# Reading a nanobody's interface with CopZ, edit by edit

Our starting design was a nanobody set against the bacterial copper chaperone CopZ, facing a strand and a neighbouring helix.

Target: MKSQIHLCQADIPTEILVFKTNLATKKRGKAAGHILNQNSSIVEWSIDMEDIDNVLRIVTSGNISEYQIIKMLRTNGFLCEILLD

Starting design: EVQLVESGGGLVEAGGSLRLSCVASGLTSSINPMAWFRQVPGQEREFVSHISRFGGLTYYADSVKGRFTISRDNAKNAMYLQMNELKPDDTAVYYCAASTLGGVGTRSPDGYDFWGQGTQVTVSS

Co-folded model of the target and the binder:
């Protein structure tokens, strides 16, 4: 029911998850983005390559955890860990 | 393939407000994110703000934070920049930019594939 969550107006509960990564190049960022785009619980994402931690921010619909995202990226050869404020 | 047209620039007194608009046309379904940059002659384009496709992730340069608000209306294929409390230092040509790179390198001009022609904002003291 992905469309129900993504298309149901501005008051849909979403969560922003923040990670430290090794996504330091456009090529690596695009590759990770392809993986992220395959998951319907990920609404949108941004990679700040200019940050020393190459911060990845992910807006989720709430049906995916930080640990599932970390596993997904690590399985595909990327470093990813939770970034605490 | 994607065309961006800015509007809303002009001459305004310090402390005033302007609202810039950017309308996208063409293959707009692939755009993520969109951004505003500005440029003073002889200087590099300066990042102002960007917004993700659905508006959940926004970022502002420190020099404009609290005074400028970026927004987006996907039904109109439009992005806006509300500029309040304008200062003479905000005088520049403002450019709309769009990326197909999914948000990679969003604070750098290198992260954006399409650019508008720019709209002049002049803030008098």
């Amino acid at each position: 029911m992905k469309s129900q969550i993504h298309l149901c107006q501005a008051d849909i509960p979403t969560e922003i998850l923040v990670f430290k990564t090794n996504l330091a190049t456009k090529k690596r960022g695009k590759a990770a983005g392809h993986i992220l785009n395959q998951n319907s619980s990920i609404v949108e994402w941004s990679i700040d390559m200019e940050d020393i931690d190459n911060v990845l921010r992910i807006v989720t619909s709430g049906n995916i955890s930080e640990y599932q995202i970390i596993k997904m990226l690590r399985t595909n050869g990327f470093l990813c860990e939770i970034l605490l404020d | 393939e994607v065309q961006l047209v800015e509007s809303g620039g002009g001459l305004v007194e310090a402390g005033g407000s302007l609202r810039l608009s950017c309308v996208a046309s063409g293959l707009t379904s692939s755009i993520n994110p969109m951004a505003w940059f500005r440029q003073v002659p002889g200087q590099e384009r300066e990042f102002v703000s960007h917004i993700s496709r659905f508006g959940g992730l926004t970022y502002y340069a420190d020099s404009v934070k609290g005074r400028f608000t970026i927004s987006r209306d996907n039904a109109k294929n439009a992005m806006y920049l509300q500029m309040n409390e304008l200062k003479p230092d905000d005088t520049a040509v403002y450019y709309c930019a769009a990326s197909t790179l999914g948000g990679v390198g969003t604070r750098s001009p290198d992260g954006y594939d399409f650019w508008g022609q720019g709209t002049q904002v002049t803030v008098s003291s």

Numbering runs sequentially along each chain, without an antibody scheme. The binder's CDR2 loop gathered around the target's Glu44, with its Leu57 resting on nearby strands. CDR3 reached the target's helix at Lys26, Gly29 and Lys30, and hydrogen-bonded to the backbone of its Ile47.

Every structure and outcome here was computed by a prediction model, and none was measured in an assay. Edits always refer to the binder, and we compare each variant with the baseline, the best design up to that point.

## 1. Threonine 106 to asparagine, arginine 107 to serine

Thr106 grazed the target's Ser46 and Ile47, while Arg107 lay against Glu50 and formed a salt bridge with Asp48. Against the target, this variant was predicted to outperform the starting design, and it became the baseline. Asn106 hydrogen-bonded to Ser46 and the Ile47 backbone, and the binder's Leu101 gained contacts. These gains may have outweighed the lost salt bridge.

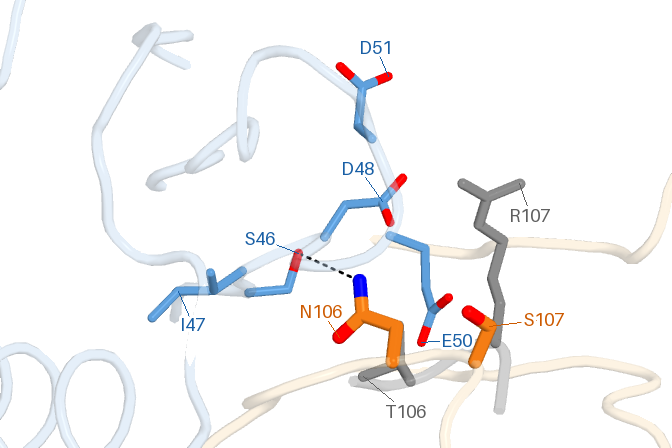
Positions 106 and 107 near the target's Ser46, Ile47, Asp48 and Glu50, with old side chains gray, new ones orange and target residues blue. Each close-up shows one of several predicted models, with close polar atoms joined by dashes; the text goes by what most predictions agree on, which may be fewer bonds.

## 2. Glycine 105 to leucine, aspartate 110 to tyrosine

Gly105 bonded to the target's Ile47 backbone, and Asp110 to Lys26. Versus the baseline, the variant was probably a far weaker binder. Leu105 packed between helix and strand, and Tyr110 leaned on Lys26. But position 105 lost its backbone bond and the binder's Tyr59 lost contacts, which extra packing apparently could not repay.

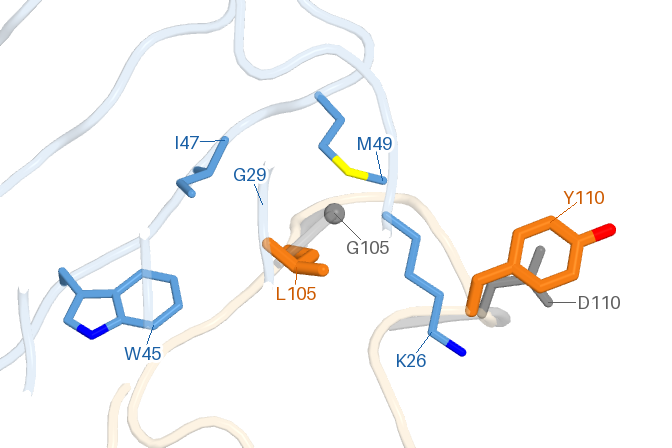
Leu105 and Tyr110 with the target's Lys26, Gly29, Trp45 and Ile47.

## 3. Phenylalanine 54 to tyrosine, glycine 103 to serine

Phe54 touched the target's Val43 and Glu44, and Gly103 bonded to the Ile47 backbone. With these edits, the binder's predicted hold loosened. Both replacements kept those contacts, but Ser103 now pressed on Ser46, perhaps displacing the binder's Asn106, which lost its hydrogen bond there.

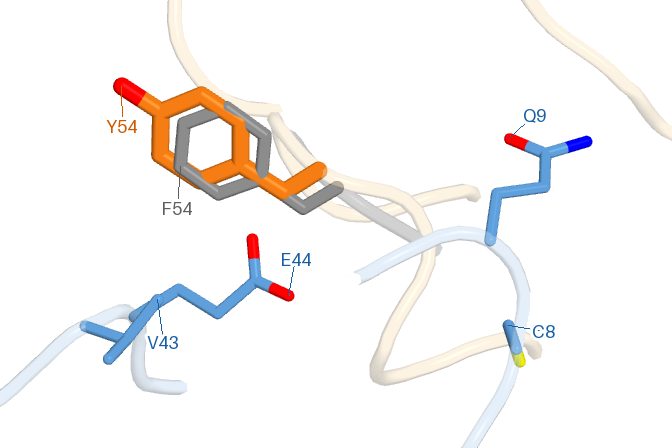
Phenylalanine 54 to tyrosine beside the target's Val43 and Glu44.

## 4. Serine 52 to threonine, glycine 103 to lysine

Ser52 hydrogen-bonded to the target's Glu44, while Gly103 met the Ile47 backbone. Computationally, this variant bound very unfavorably compared with the baseline. The model could not place it reliably. Either enlargement might have crowded the strand.

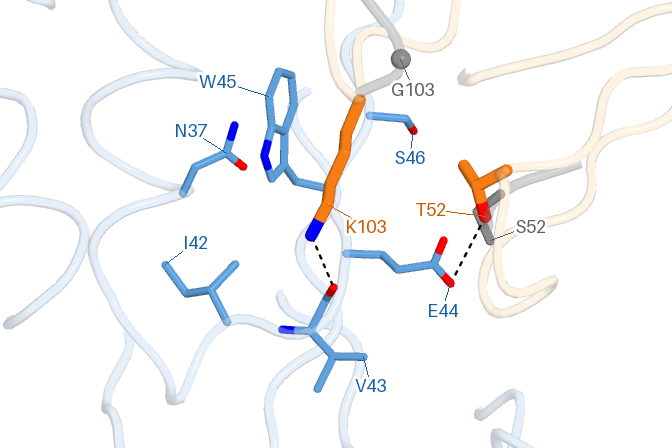
Thr52 and Lys103 with the target's Glu44, Trp45 and Ser46.

## 5. Serine 52 to threonine, arginine 53 to leucine

Both original residues hydrogen-bonded to the target's Glu44, Arg53 through its backbone. The variant was predicted to perform far worse than the baseline. Thr52 kept its bond, but Leu53 only brushed Glu44, suggesting a disturbed fit around that carboxylate.

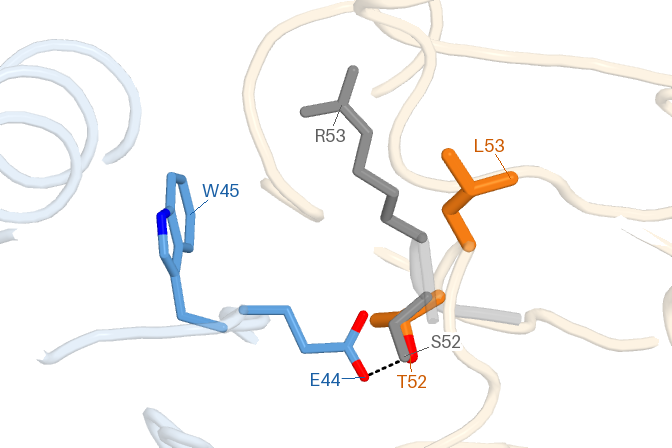
Thr52 and Leu53 near the target's Glu44 and Trp45.

## 6. Leucine 101 to valine, glycine 105 to arginine

Leu101 contacted the target's Lys30, His34, Asn37 and Trp45, and Gly105 paired with Ile47. Next to the baseline, this was probably a much weaker binder. No dependable pose emerged, so contacts cannot tell us why.

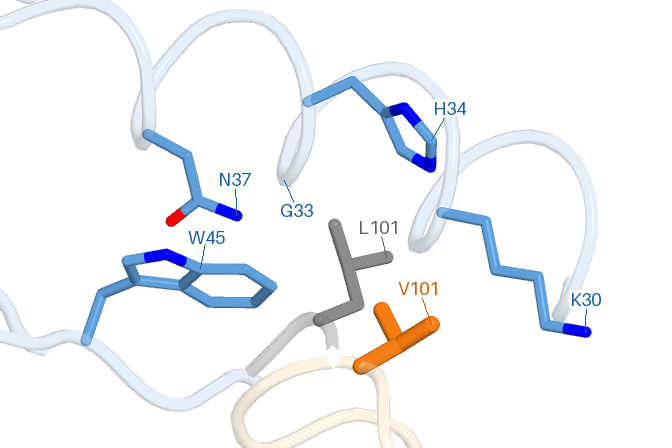
Leucine 101 to valine near the target's Lys30, His34, Asn37 and Trp45.

## 7. Glycine 105 to phenylalanine

Gly105 offered the target's Ile47 only a backbone bond. With phenylalanine, the modelled hold tightened, giving us a new baseline. Phe105 kept that bond and packed against Asp48, so the ring seemingly added surface without spoiling the pairing. The binder's Thr58 also gained a bond to the target's Arg57, although Leu101 gave up some helix packing.

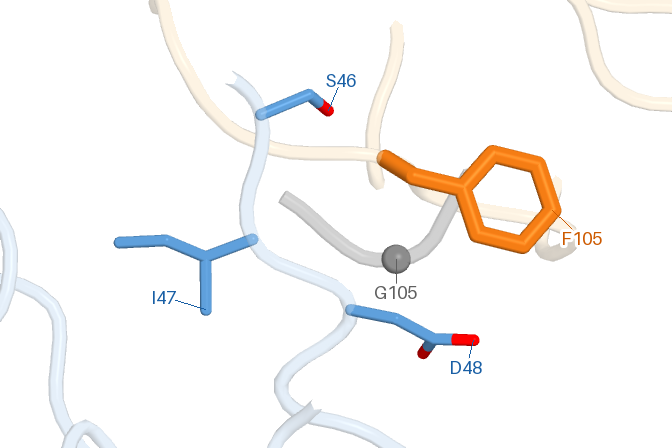
Glycine 105 to phenylalanine beside the target's Ser46, Ile47 and Asp48, with the old binder laid onto the new pose.

## 8. Phenylalanine 54 to tyrosine, serine 107 to arginine

Phe54 contacted the target's Glu44, and Ser107 now hydrogen-bonded to Glu50. Computationally, the variant bound much less favorably than the baseline. Tyr54 kept its contacts and Arg107 restored the Asp48 salt bridge, but the bonds from binder positions 107 and 58 to Glu50 and Arg57 disappeared. Pairing charges was apparently not enough.

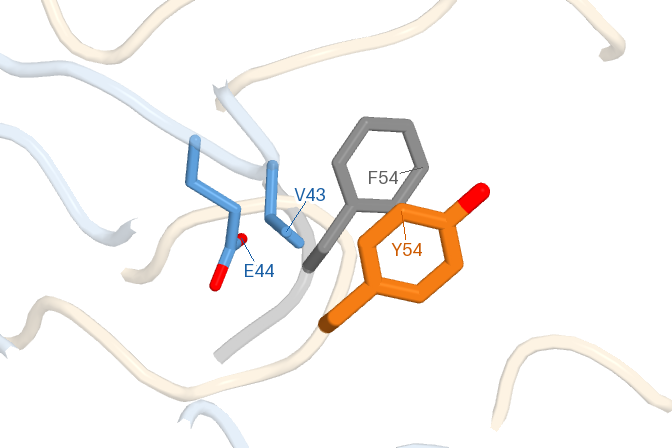
Phenylalanine 54 to tyrosine with the target's Val43 and Glu44.

## 9. Phenylalanine 54 to aspartate, glycine 55 to tyrosine

Phe54 lay against the target's Glu44, which Gly55 scarcely reached. Predicted performance fell far below the baseline's. The model found no trustworthy arrangement. Aspartate may have repelled Glu44, or losing glycine may have strained the loop.

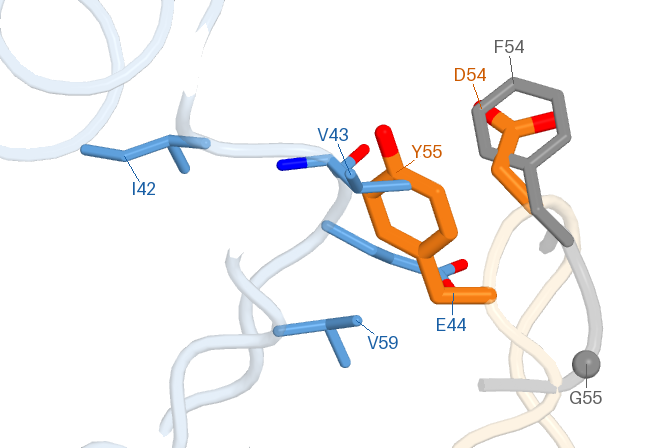
Asp54 and Tyr55 near the target's Val43, Glu44 and Val59, with the variant laid onto the earlier pose.

## 10. Glycine 55 to leucine, leucine 101 to tyrosine

Gly55 skimmed the target's Glu44, and Leu101 now rested on Lys26. Versus the baseline, the variant was probably far weaker. Its placement was again uncertain. Like the previous variant it replaced Gly55, hinting that the loop needed glycine's flexibility.

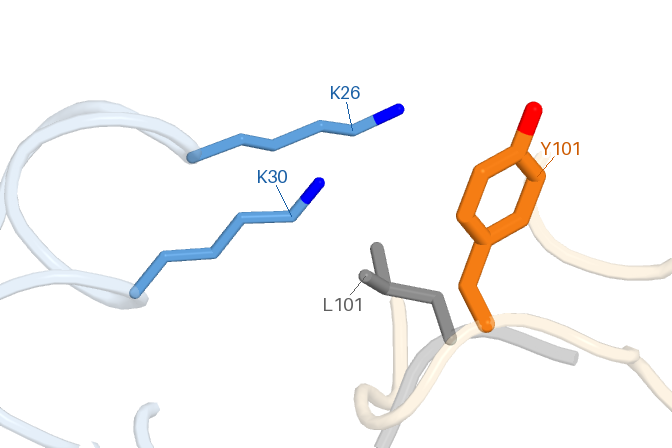
Leucine 101 to tyrosine near the target's Lys26 and Lys30, with the variant laid onto the earlier pose.

## 11. Leucine 101 to valine, phenylalanine 105 to tyrosine

Leu101 touched the target's Lys26, and Phe105 engaged Ile47 and Asp48. With these edits, the predicted hold was essentially unchanged, and the baseline stayed. Val101 made no lasting contact, while Tyr105 preserved the ring's contacts and added a backbone bond with Ser46. Valine's tolerance here points to arginine as the problem in variant 6, though that baseline differed.

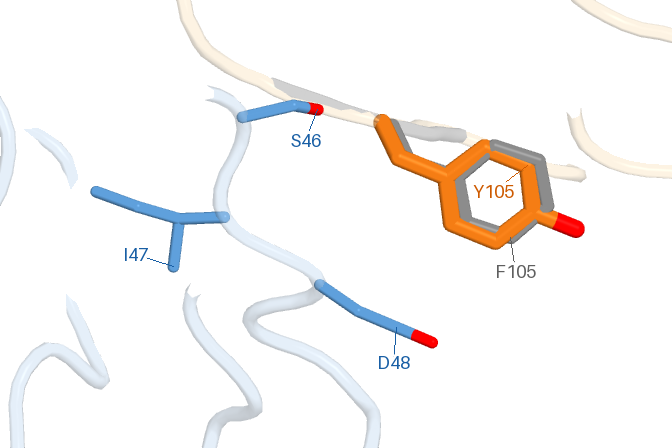
Phenylalanine 105 to tyrosine with the target's Ser46, Ile47 and Asp48.

## 12. Valine 104 to leucine, serine 108 to arginine

Val104 lightly touched the target's Ser46, Ile47 and Met49, and Ser108 grazed Glu50. Computationally, this variant bound far less favorably than the baseline. Leu104 packed on Gly29, Trp45, Ile47 and Met49, while Arg108 gained nothing. The binder's Ser52 and Tyr59 lost packing, possibly the real cost, but we cannot say which edit caused it.

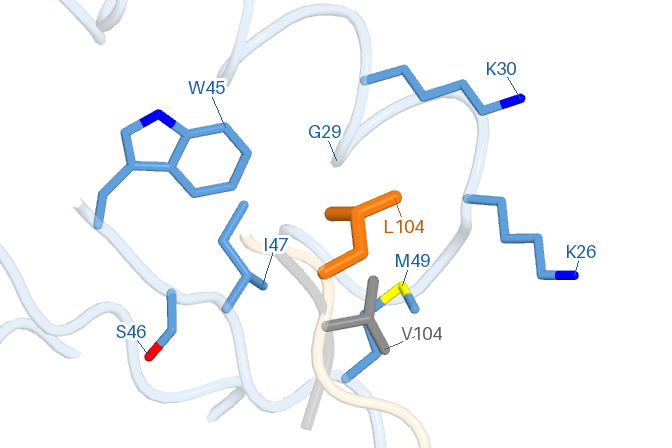
Valine 104 to leucine among the target's Gly29, Trp45, Ile47 and Met49.

## 13. Glycine 56 to lysine, serine 107 to leucine

Gly56 bonded through its backbone to the target's Glu44, and Ser107 bonded to Glu50. The variant was predicted to perform far worse than the baseline. Lys56 added packing on Glu44 and Val59 but no salt bridge. Leu107 could not replace serine's hydroxyl, and the binder's Thr58 lost its bond, both plausible costs.

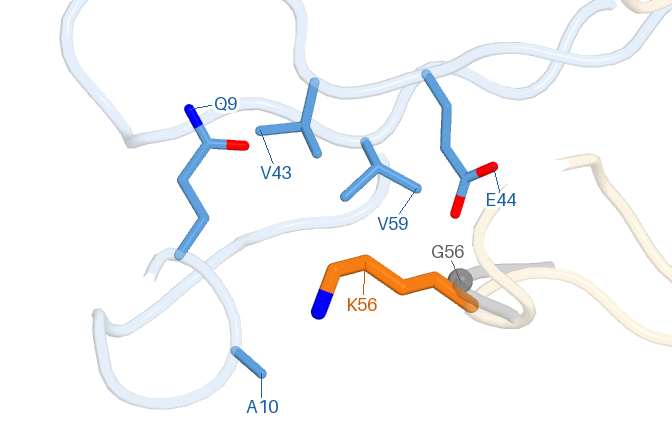
Glycine 56 to lysine near the target's Glu44 and Val59.

## 14. Glycine 56 to serine, threonine 58 to valine

Gly56 and Thr58 made backbone bonds to the target's Glu44 and Arg57, respectively. Compared with the baseline, this was probably a much weaker binder. Ser56 added a bond to Glu44, but the pose shifted, and Val58 touched Cys8 instead of Arg57. That displacement may have outweighed the new bond.

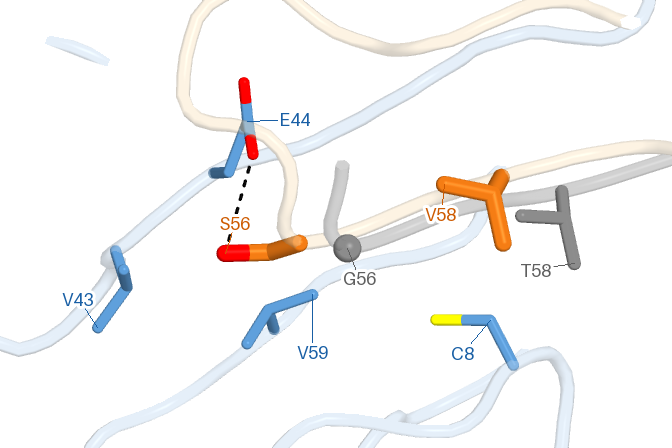
Ser56 and Val58 with the target's Cys8, Glu44 and Val59.

## 15. Tyrosine 59 to alanine, asparagine 106 to phenylalanine

Tyr59 hydrogen-bonded to the target's Ser46 and packed on Arg57, while Asn106 by now only brushed Glu50. With these edits, the modelled hold loosened greatly. Ala59 lost touch, and the binder shifted as Phe106 settled on Ile47 and Asp48. Removing tyrosine probably took away a support for CDR2.

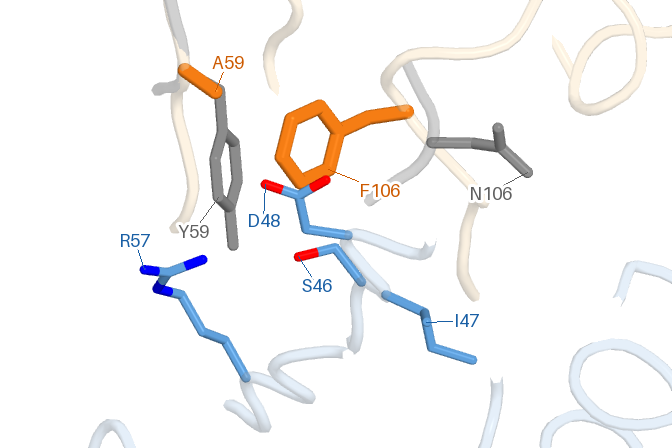
Ala59 and Phe106 near the target's Ser46, Ile47, Asp48 and Arg57, with the old binder laid onto the new pose.

## 16. Glycine 103 to tyrosine, phenylalanine 105 to valine

Both original residues paired with the target's Ile47 backbone, and Phe105 also covered Asp48. Computationally, the variant bound much less favorably than the baseline. Tyr103 traded its bond for packing on Gly29, Lys30 and Trp45, while Val105 kept its bond but left Asp48. Either loss could have mattered.

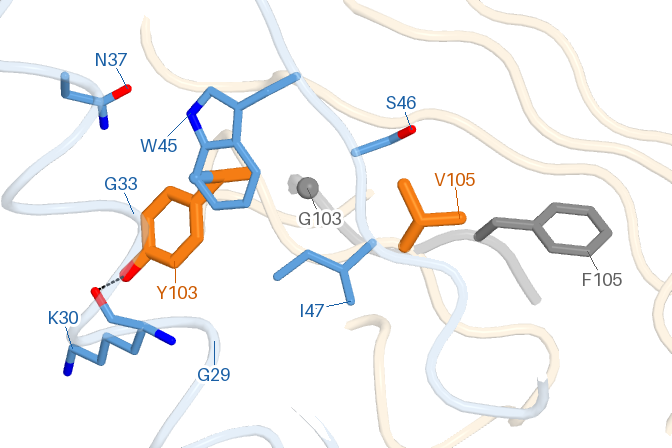
Tyr103 and Val105 with the target's Gly29, Lys30, Trp45 and Ile47.

## 17. Serine 52 to isoleucine

Ser52 sat against the target's Glu44 and hydrogen-bonded to it. This variant was predicted to perform far worse than the baseline. It had no reliable pose. Isoleucine lacks the hydroxyl, and since both threonine variants also fared badly, branching probably crowded this spot too.

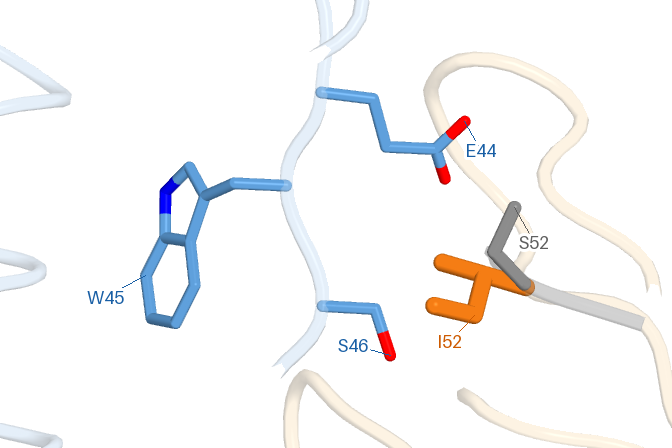
Serine 52 to isoleucine near the target's Glu44, Trp45 and Ser46, with the variant laid onto the earlier pose.

## 18. Phenylalanine 54 to lysine, tyrosine 59 to glutamine

Phe54 contacted the target's Glu44, and Tyr59 spanned Ser46 and Arg57. Versus the baseline, the variant was probably far weaker. Lys54 stayed on Glu44 without a salt bridge, while Gln59 made no persistent contact. As with alanine, losing the tyrosine was a likely cause.

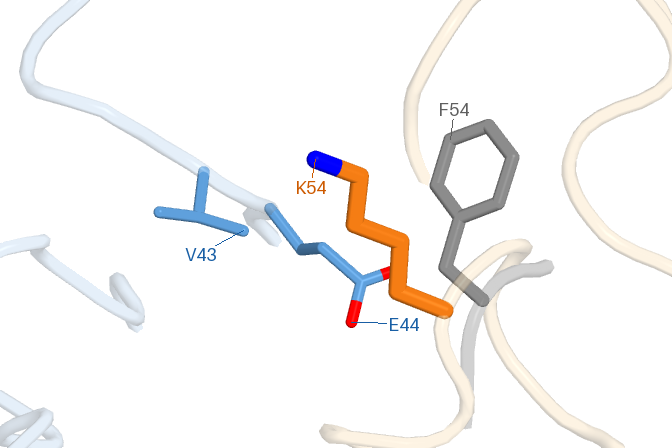
Phenylalanine 54 to lysine beside the target's Val43 and Glu44.

## 19. Arginine 53 to asparagine, valine 104 to phenylalanine

Arg53 made a backbone bond to the target's Glu44, and Val104 just reached Ser46, Ile47 and Met49. With these edits, the predicted hold tightened, and both were kept. Asn53 preserved the bond, while Phe104 packed on Lys26, Gly29, Lys30, Ile47 and Met49. The ring plausibly filled the space between helix and strand without the CDR2 losses of variant 12, though neither edit was tested alone.

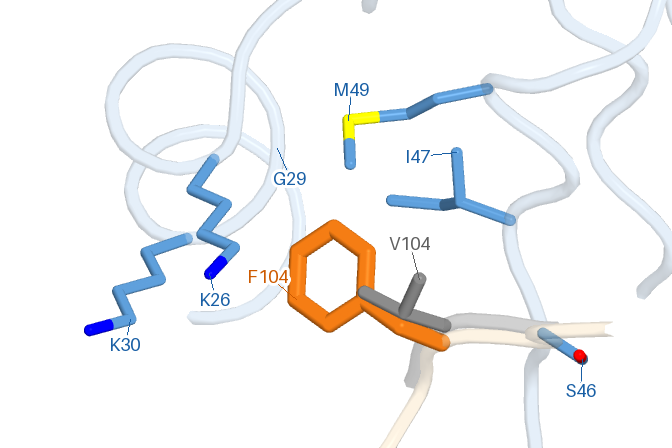
Valine 104 to phenylalanine among the target's Lys26, Gly29, Lys30, Ile47 and Met49.

## What this target wants

That last variant was the best overall, with a confidently modelled interface and predicted binding far better than at the start.

Final design: EVQLVESGGGLVEAGGSLRLSCVASGLTSSINPMAWFRQVPGQEREFVSHISNFGGLTYYADSVKGRFTISRDNAKNAMYLQMNELKPDDTAVYYCAASTLGGFFNSSPDGYDFWGQGTQVTVSS

It carried Asn53, Phe104, Phe105, Asn106 and Ser107.

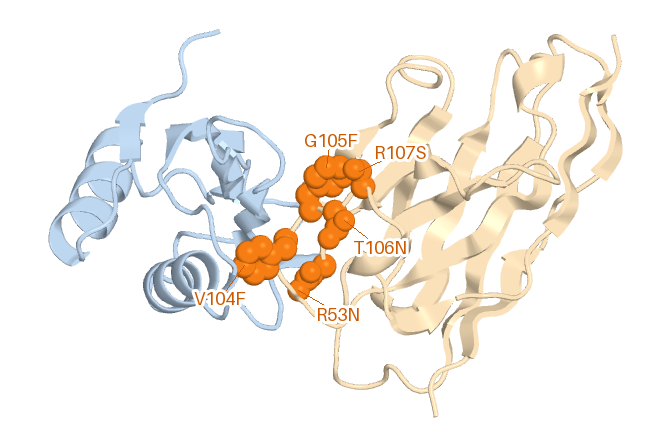
The final complex, target pale blue and binder pale orange, with side chains that differ from the start as orange spheres.

In CDR2, the predictions favored a compact loop around the target's Glu44, with a small hydroxyl at Ser52, backbone bonds from Asn53, Phe54 and Gly56, and a flexible Gly55. The binder's Leu57 supplied hydrophobic packing, Thr58 bonded to the target's Arg57, and Tyr59 offered Ser46 both a ring and a hydrogen bond.

In CDR3, they favored glycine at 103 and an aromatic at 105, both pairing with the target's Ile47 backbone. Phenylalanine at 104 reached across to the helix, and a small polar residue at 107 met Glu50.

They disfavored branching at binder position 52, replacing glycine 55, 56 or 103, removing Tyr59, and adding long positive side chains merely because the target's surface was acidic. Most of these lessons came from paired edits and remain inferences, but extra contacts repeatedly failed to help when the existing hydrogen bonds gave way.